Target, a DUF3870 domain-containing protein from Bacillota: MTQAPQSSKLGHRTATGVISVKYESAYFCGYAKLPSALPTTVTNSGLTLGLLLELETGTILDASVTLLSELAIKMVKSYVIGKNIVDDYESISQEVLYRHQGVAAKPIIKALTDIRRAYIEYMEKNSFFLRS

Starting antibody Fv: VH: DVQLQESGPSLVKPSQTLSLTCSVTGDSITLYRWSWIRKFPGNRLEYMGFVLGKAITGYNPSLKSRISITRDTSKNQYYLDLNSVTTEDTATYYCANKGLEYWGQGTLVTVSA VL: DIVLTQSPATLSVTPGNSVSLSCRASQSVYRNLHWYQQKSHESPRLLIKYASTLQSGIPSRFSGSGSGTDFTLSINSVETEDFGMYFCQQSYKGIRTFGGGTKLEIK

A model of the two together, with the target as the first chain:
Amino acid sequence: MTQAPQSSKLGHRTATGVISVKYESAYFCGYAKLPSALPTTVTNSGLTLGLLLELETGTILDASVTLLSELAIKMVKSYVIGKNIVDDYESISQEVLYRHQGVAAKPIIKALTDIRRAYIEYMEKNSFFLRS
Amino acid sequence: DVQLQESGPSLVKPSQTLSLTCSVTGDSITLYRWSWIRKFPGNRLEYMGFVLGKAITGYNPSLKSRISITRDTSKNQYYLDLNSVTTEDTATYYCANKGLEYWGQGTLVTVSA
Amino acid sequence: DIVLTQSPATLSVTPGNSVSLSCRASQSVYRNLHWYQQKSHESPRLLIKYASTLQSGIPSRFSGSGSGTDFTLSINSVETEDFGMYFCQQSYKGIRTFGGGTKLEIK
Repeated sequence: MTQAPQSSKLGHRTATGVISVKYESAYFCGYAKLPSALPTTVTNSGLTLGLLLELETGTILDASVTLLSELAIKMVKSYVIGKNIVDDYESISQEVLYRHQGVAAKPIIKALTDIRRAYIEYMEKNSFFLRS
Repeated sequence: DVQLQESGPSLVKPSQTLSLTCSVTGDSITLYRWSWIRKFPGNRLEYMGFVLGKAITGYNPSLKSRISITRDTSKNQYYLDLNSVTTEDTATYYCANKGLEYWGQGTLVTVSA
Repeated sequence: DIVLTQSPATLSVTPGNSVSLSCRASQSVYRNLHWYQQKSHESPRLLIKYASTLQSGIPSRFSGSGSGTDFTLSINSVETEDFGMYFCQQSYKGIRTFGGGTKLEIK
């Protein structure tokens, strides 16, 4: 969570005088292992997929992935940016399987699954908190 | 193959609560966004809101605190409650999944004395 | 809320001719603009997702274009089965909203 709240300076009254900062987006990431049957040139054994999500909707605003190839990074960004982490999960997964040929396809989907779960859990926790 | 079916009363009196059920077959409601949309006379569509996960909801501000969308995973159903209805709530009500790819057939609800 | 303005409200066309339907957003929705067809007594049908992605089972005479605030649905060589209502819908920010619709009718 990339929060810069004014509340860190002051104690807040619960009913009045509270200045609440509502963030519109947050960073979510997922991790997956790459296959370990390695040539001598492998530089990392894991994959981190990062998504900047619009919190209210689940829209994917931006993405990062720890792959070495700039082309591979560009392709992964093209599968996800603009899509919805909840509503488009299946179609993104299908696109990755068909268009991302290589050892990273299933790791990307695993990381995506973790992000979807984390987003839902985050929203349930924060929605519940606001109601109490 | 996902199918959605709306059910509930076709006539509701003003000031009462309009209650509808969406029954889902061919998929579990636990993982996706499940929405209610209505179409007014004159062909205007209005997105009403959704339920996602255990407790995540999002409602159209125009409906404010009159609307409640809930679910029952054991029945694979989700529900619309719209309080304090007026004749202006007369519409065809639809349930729909995820990014609104699959819709129910719709149910006309008339609000009349 | 993001307001979607569709024009024209009614479009009369002779089958075989091509048409374009406009949807304008009150603020940028990037490519998060979708098109639906609704015929009498039917539920809306998704035609185009994310401005230009034709959905499975939709005839190739339908196409979509645009980004940001201005979007177009095009129908090449309109067929009699194409008459009905067409709605745009945004999913970029806030509550989802629909345009007011364009009625496509026989001339």

The site combines an acidic strand and loop (Glu54 to Thr59), a loop running from Gly82 to Asp88 with the adjoining helical Glu90, and a helical face extending from Arg116 to Leu130. Antibody residues are labelled VH or VL, unlabelled residues belong to the target, and numbering is sequential along each chain. All structures and binding outcomes are in silico predictions, not measurements. Each mutant is compared with its parent, the best design up to that point.

Our calculations indicate that VH Leu31 to Ile, VL Asn32 to Leu and VL Ser91 to Gln together strongly disfavor complex formation. In the parent, the VH Leu31 backbone hydrogen-bonds to Arg116, VL Asn32 hydrogen-bonds to the Gly82 backbone, and VL Ser91 grazes Thr59. Leucine cannot replace asparagine's side-chain bond, but the mutant has no reliable placement on the target, so the cause is unresolved. The parent is retained.

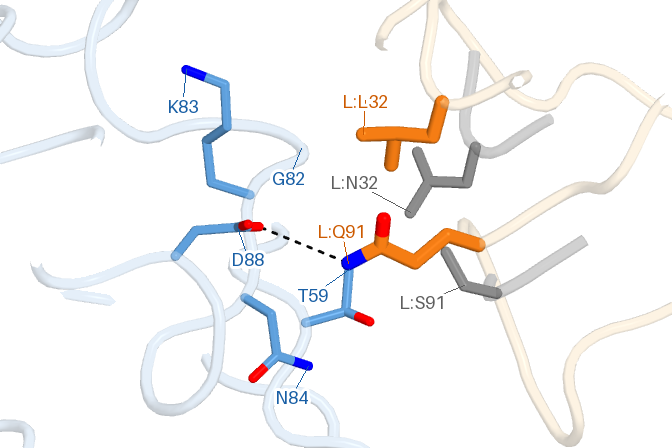
VL Asn32 to Leu and VL Ser91 to Gln near Thr59 and Gly82, with old side chains gray, new ones orange and target residues blue. Dashes in these pictures mark polar contacts in a single prediction; a bond that most other predictions lack is treated as absent in the text.

The form carrying VH Gly58 to Arg (CDR-H2) and VL Tyr92 to Arg (CDR-L3) is predicted to perform better than the parent. Neither original residue makes a firm contact, whereas VH Arg58 packs and forms a salt bridge with Glu56, and VL Arg92 pairs with Glu54. Long cationic side chains plausibly suit this acidic patch, although neither substitution is tested alone. Both are carried forward.

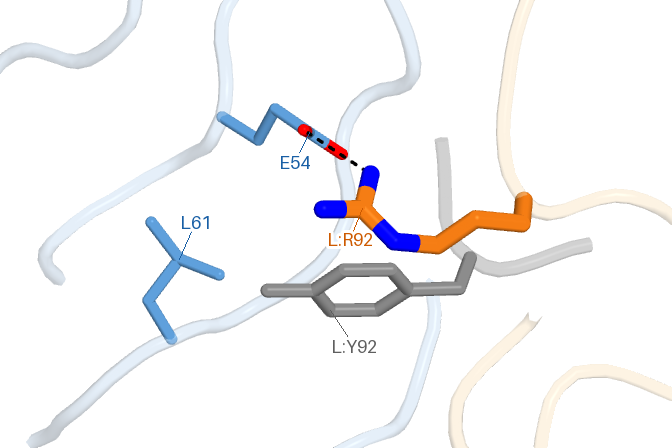
VL Tyr92 to Arg, with Glu54 and Leu61.

With VH Ala55 to Gly and VL Arg96 to His, modelled engagement of the target wanes. VH Ala55 only brushes Glu124 and Arg131, but VL Arg96 forms a salt bridge with Asp87, and neither replacement holds a contact. Histidine is shorter and mostly uncharged, making the lost ion pair the likelier cause. The parent stands.

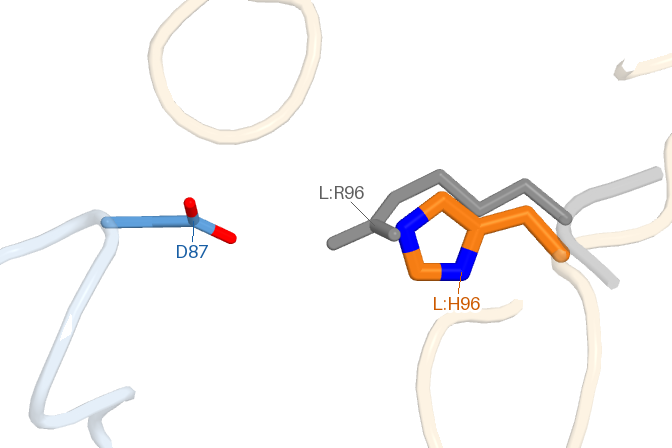
VL Arg96 to His, with Asp87.

Calculations on VH Arg33 to Leu, VH Leu52 to Phe and VH Arg58 to Glu indicate that the set strongly disfavors binding. No dependable complex emerges. Leucine cannot preserve the salt bridge from VH Arg33 to Asp87, phenylalanine adds bulk where VH Leu52 rests on Val86, and glutamate would face the like-charged Glu56. Any of these could contribute, and none is kept.

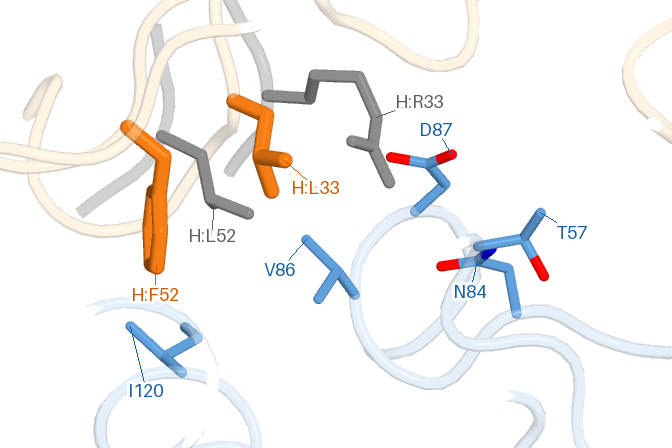
VH Arg33 to Leu and VH Leu52 to Phe, overlaid on the parent's pose near Val86 and Asp87.

Against the target, the VH Trp34 to His, VH Ile56 to Phe form is expected to outperform the parent. VH position 34 makes no lasting contact with either residue. VH Ile56 packs against Met123 and Glu124, while VH Phe56 lies on Met123 and Ser127, and VH Leu31 and VH Leu52 gain packing with Ile120. The broad ring may cover this helix better, though an indirect effect of VH His34 remains possible. This mutant becomes the parent.

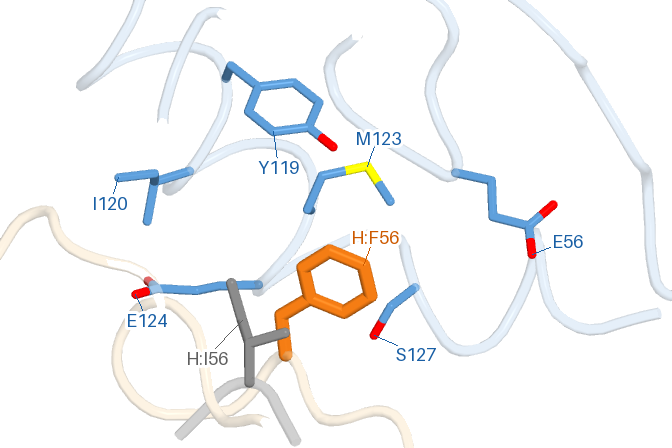
VH Ile56 to Phe, with Ile120, Met123, Glu124 and Ser127.

For VH Phe56 to Leu with VH Lys98 to Gly, predicted engagement declines. VH Leu56 only skims the helix that phenylalanine packs against, consistent with a preference for the larger ring. In CDR-H3, glycine gives up the packing and salt bridge between VH Lys98 and Glu90. The two losses cannot be separated, and the parent is kept.

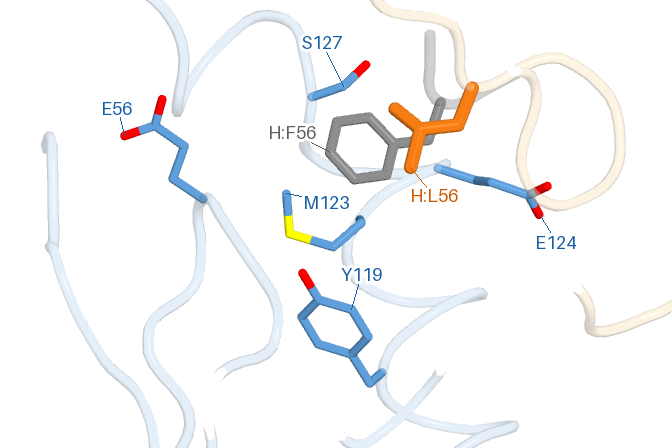
VH Phe56 to Leu, with Met123, Glu124 and Ser127.

We compute that VH Ile29 to Leu, VH Lys98 to Arg and VL Gly94 to Ala jointly favor complex formation. VH position 29 stays off the target, VL Ala94 lightly touches Glu56 and Thr57, and VH Arg98 merely grazes Asp87 and Glu90, so the lysine's salt bridge is evidently dispensable. Elsewhere, VH Arg58 gains packing on Ser127, and an unfavorable approach of VH Asp27 to Glu90 disappears. These shifts do not clearly explain the gain. All three substitutions are carried forward.

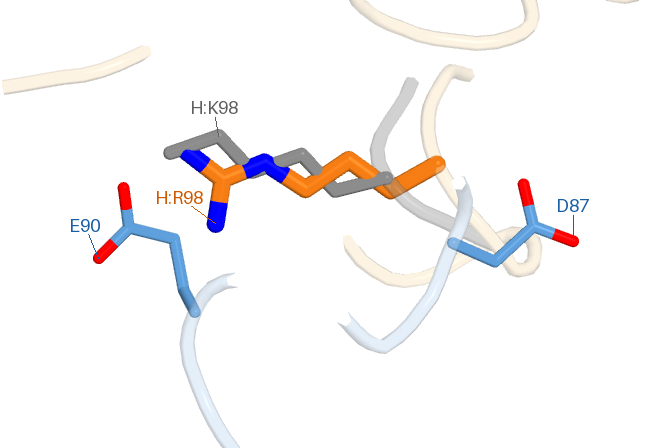
VH Lys98 to Arg, with Asp87 and Glu90.

The form combining VH Lys54 to Arg, VH Arg58 to Tyr and VL Arg92 to Tyr is predicted to perform on a par with the parent. VH Arg54 preserves the packing and backbone hydrogen bond with Glu124. The tyrosines forfeit the salt bridges to Glu56 and Glu54, but VH Tyr58 packs on Leu130, hydrogen-bonds to its backbone and removes a like-charge approach to Arg131. VL Ala94 also gains a backbone bond to Glu56. These contacts may compensate for the lost ion pairs. The parent is unchanged.

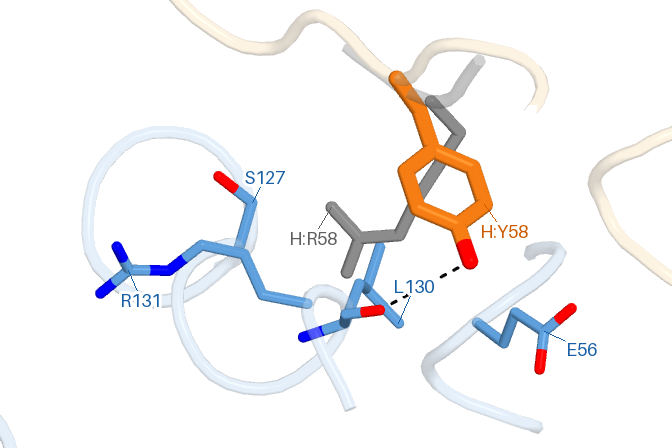
VH Arg58 to Tyr, with Glu56, Ser127, Leu130 and Arg131.

On introducing VH Arg33 to Ala, VH Gly99 to Tyr and VL Tyr50 to Glu, computed engagement falls sharply. In the parent, VH Arg33 links Asp87 to the Thr57 backbone, VH Gly99 lies close to Asp87, and VL Tyr50 packs on Lys83 and Asp88 and hydrogen-bonds to the latter. The mutant cannot be positioned with confidence. Removing a cation, adding bulk and introducing an acid probably all sit poorly with these aspartates. The set is discarded.

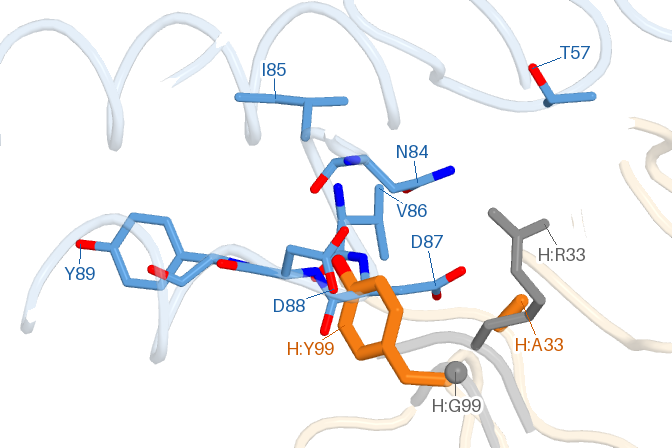
VH Arg33 to Ala and VH Gly99 to Tyr, overlaid on the parent's pose near Thr57, Asp87 and Asp88.

Our modelling indicates that VH Tyr32 to His, VH Leu52 to Thr and VL Tyr50 to Ser greatly disfavor association. The original residues pack, respectively, on Arg116, on Val86 and Ile120, and on Lys83 and Asp88. Each replacement is smaller and more polar, so lost packing is a reasonable inference, although no credible pose is available to confirm it. The parent remains.

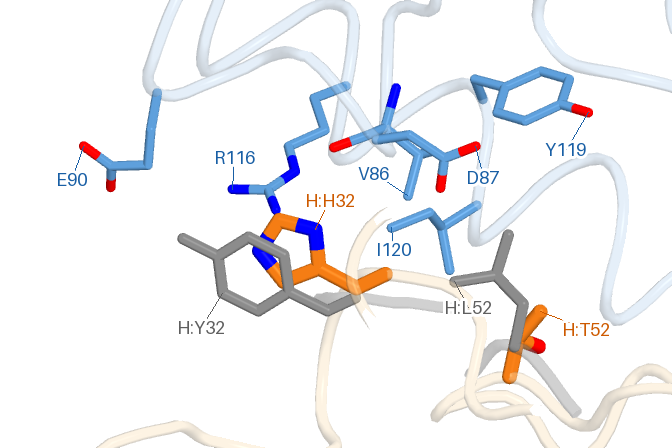
VH Tyr32 to His and VH Leu52 to Thr, overlaid on the parent's pose near Val86, Arg116 and Ile120.

The VL Asn32 to Arg, VL Ala94 to Val form is expected to perform about as well as the parent. Glancing contacts become firmer: VL Arg32 forms a salt bridge with Glu54 and packs on Thr59, and VL Val94 packs on Glu56. The contacts do not explain the absence of a gain, though Glu54 already has a partner in VL Arg92. Neither substitution is adopted.

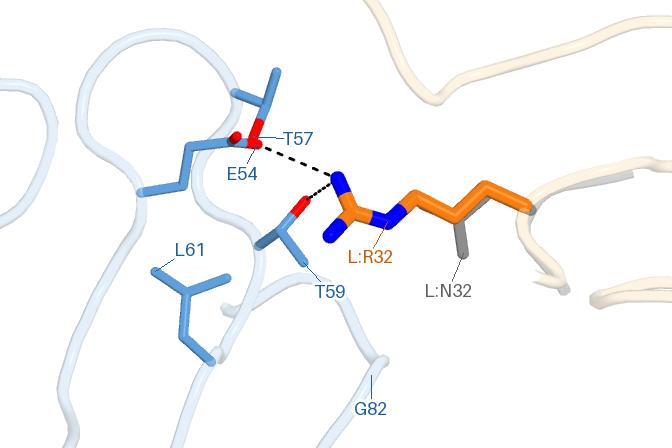
VL Asn32 to Arg, with Glu54, Thr59 and Gly82.

With VH Thr30 to Gly, VH Arg33 to Ile and VL Tyr50 to Ser, predicted engagement weakens greatly. VH position 30 only brushes Ile120 in either form. VH Ile33 packs on Asp87 and bonds to it through the backbone, but lacks arginine's salt bridge and its bond to Thr57. VL Ser50 loses hold of Lys83 and Asp88, and VH Arg58 releases Glu56 and Ser127. New backbone bonds apparently cannot offset these losses, and the parent is retained.

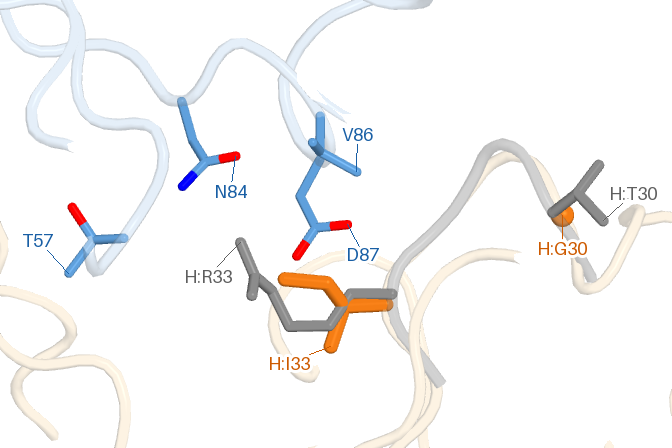
VH Arg33 to Ile and VH Thr30 to Gly, with Thr57, Val86 and Asp87.

Calculations show VH Tyr32 to Arg with VH Arg33 to Met disfavoring complex formation. VH Arg32 gains a salt bridge to Glu90, but trades tyrosine's packing on Arg116 for a like-charge approach. VH Met33 is long but neutral, and makes only faint contact with Thr57, Val86 and Asp87. Moving the positive charge by one position in CDR-H1 thus seems not to replace its role at Asp87. The parent stands.

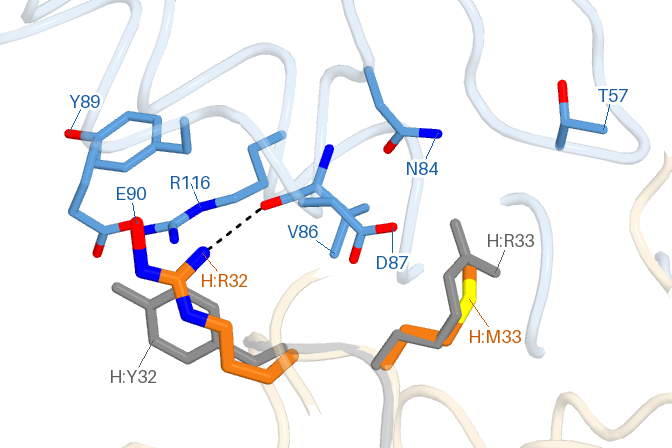
VH Tyr32 to Arg and VH Arg33 to Met, with Asp87, Glu90 and Arg116.

Against the target, the VH Gly53 to Tyr, VH Gly99 to Ala form is predicted to perform far worse than the parent. Where the glycines make only marginal contact, VH Tyr53 packs on Ile120, Glu121 and Glu124, and VH Ala99 on Asp87. However, VH Phe56 and VH Arg58 lose packing and a hydrogen bond, respectively, at Ser127. The added bulk may displace CDR-H2, or the loops may need glycine's backbone freedom. Neither substitution is kept.

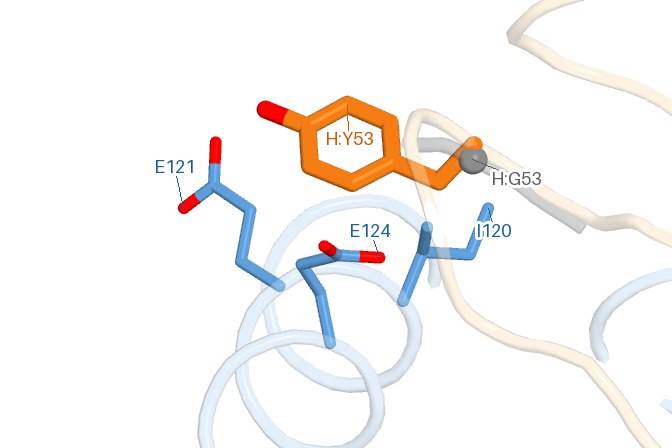
VH Gly53 to Tyr, with Ile120, Glu121 and Glu124.

The best design overall carries VH Leu29, His34, Phe56, Arg58 and Arg98 with VL Arg92 and Ala94. Its interface is modelled with confidence, and it is predicted to bind far better than the starting antibody.

Final sequence: VH: DVQLQESGPSLVKPSQTLSLTCSVTGDSLTLYRHSWIRKFPGNRLEYMGFVLGKAFTRYNPSLKSRISITRDTSKNQYYLDLNSVTTEDTATYYCANRGLEYWGQGTLVTVSA VL: DIVLTQSPATLSVTPGNSVSLSCRASQSVYRNLHWYQQKSHESPRLLIKYASTLQSGIPSRFSGSGSGTDFTLSINSVETEDFGMYFCQQSRKAIRTFGGGTKLEIK

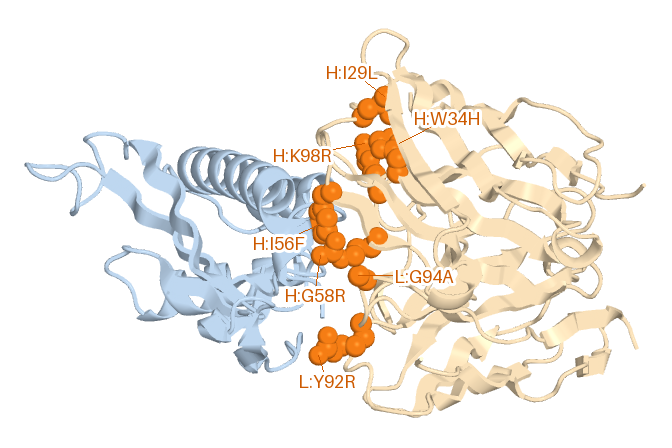
The final complex, with the target pale blue, the antibody pale orange and side chains that differ from the start as orange spheres.

The predictions favor a binder that meets the acidic central loop with positive charge: VH Arg33 and VL Arg96 at Asp87, and the framework residue VL Lys49 at Asp88, beside the packing and hydrogen bond of VL Tyr50. The helical face and neighboring Val86 suit aromatic or hydrophobic side chains, with VH Tyr32 on Arg116, VH Leu52 on Val86 and Ile120, and VH Phe56 on Met123 and Ser127. Arginines at VH 58 and VL 92 complement Glu56 and Glu54, although a mutant with tyrosine at both fares comparably, and VH 54 accepts lysine or arginine.

Because the substitutions come in groups, the cautions apply to combinations. The models argue against neutralizing the partners of Asp87, introducing acids opposite Glu56 or Asp88, shrinking the main packing residues, or enlarging the glycines at VH 53 and VH 99.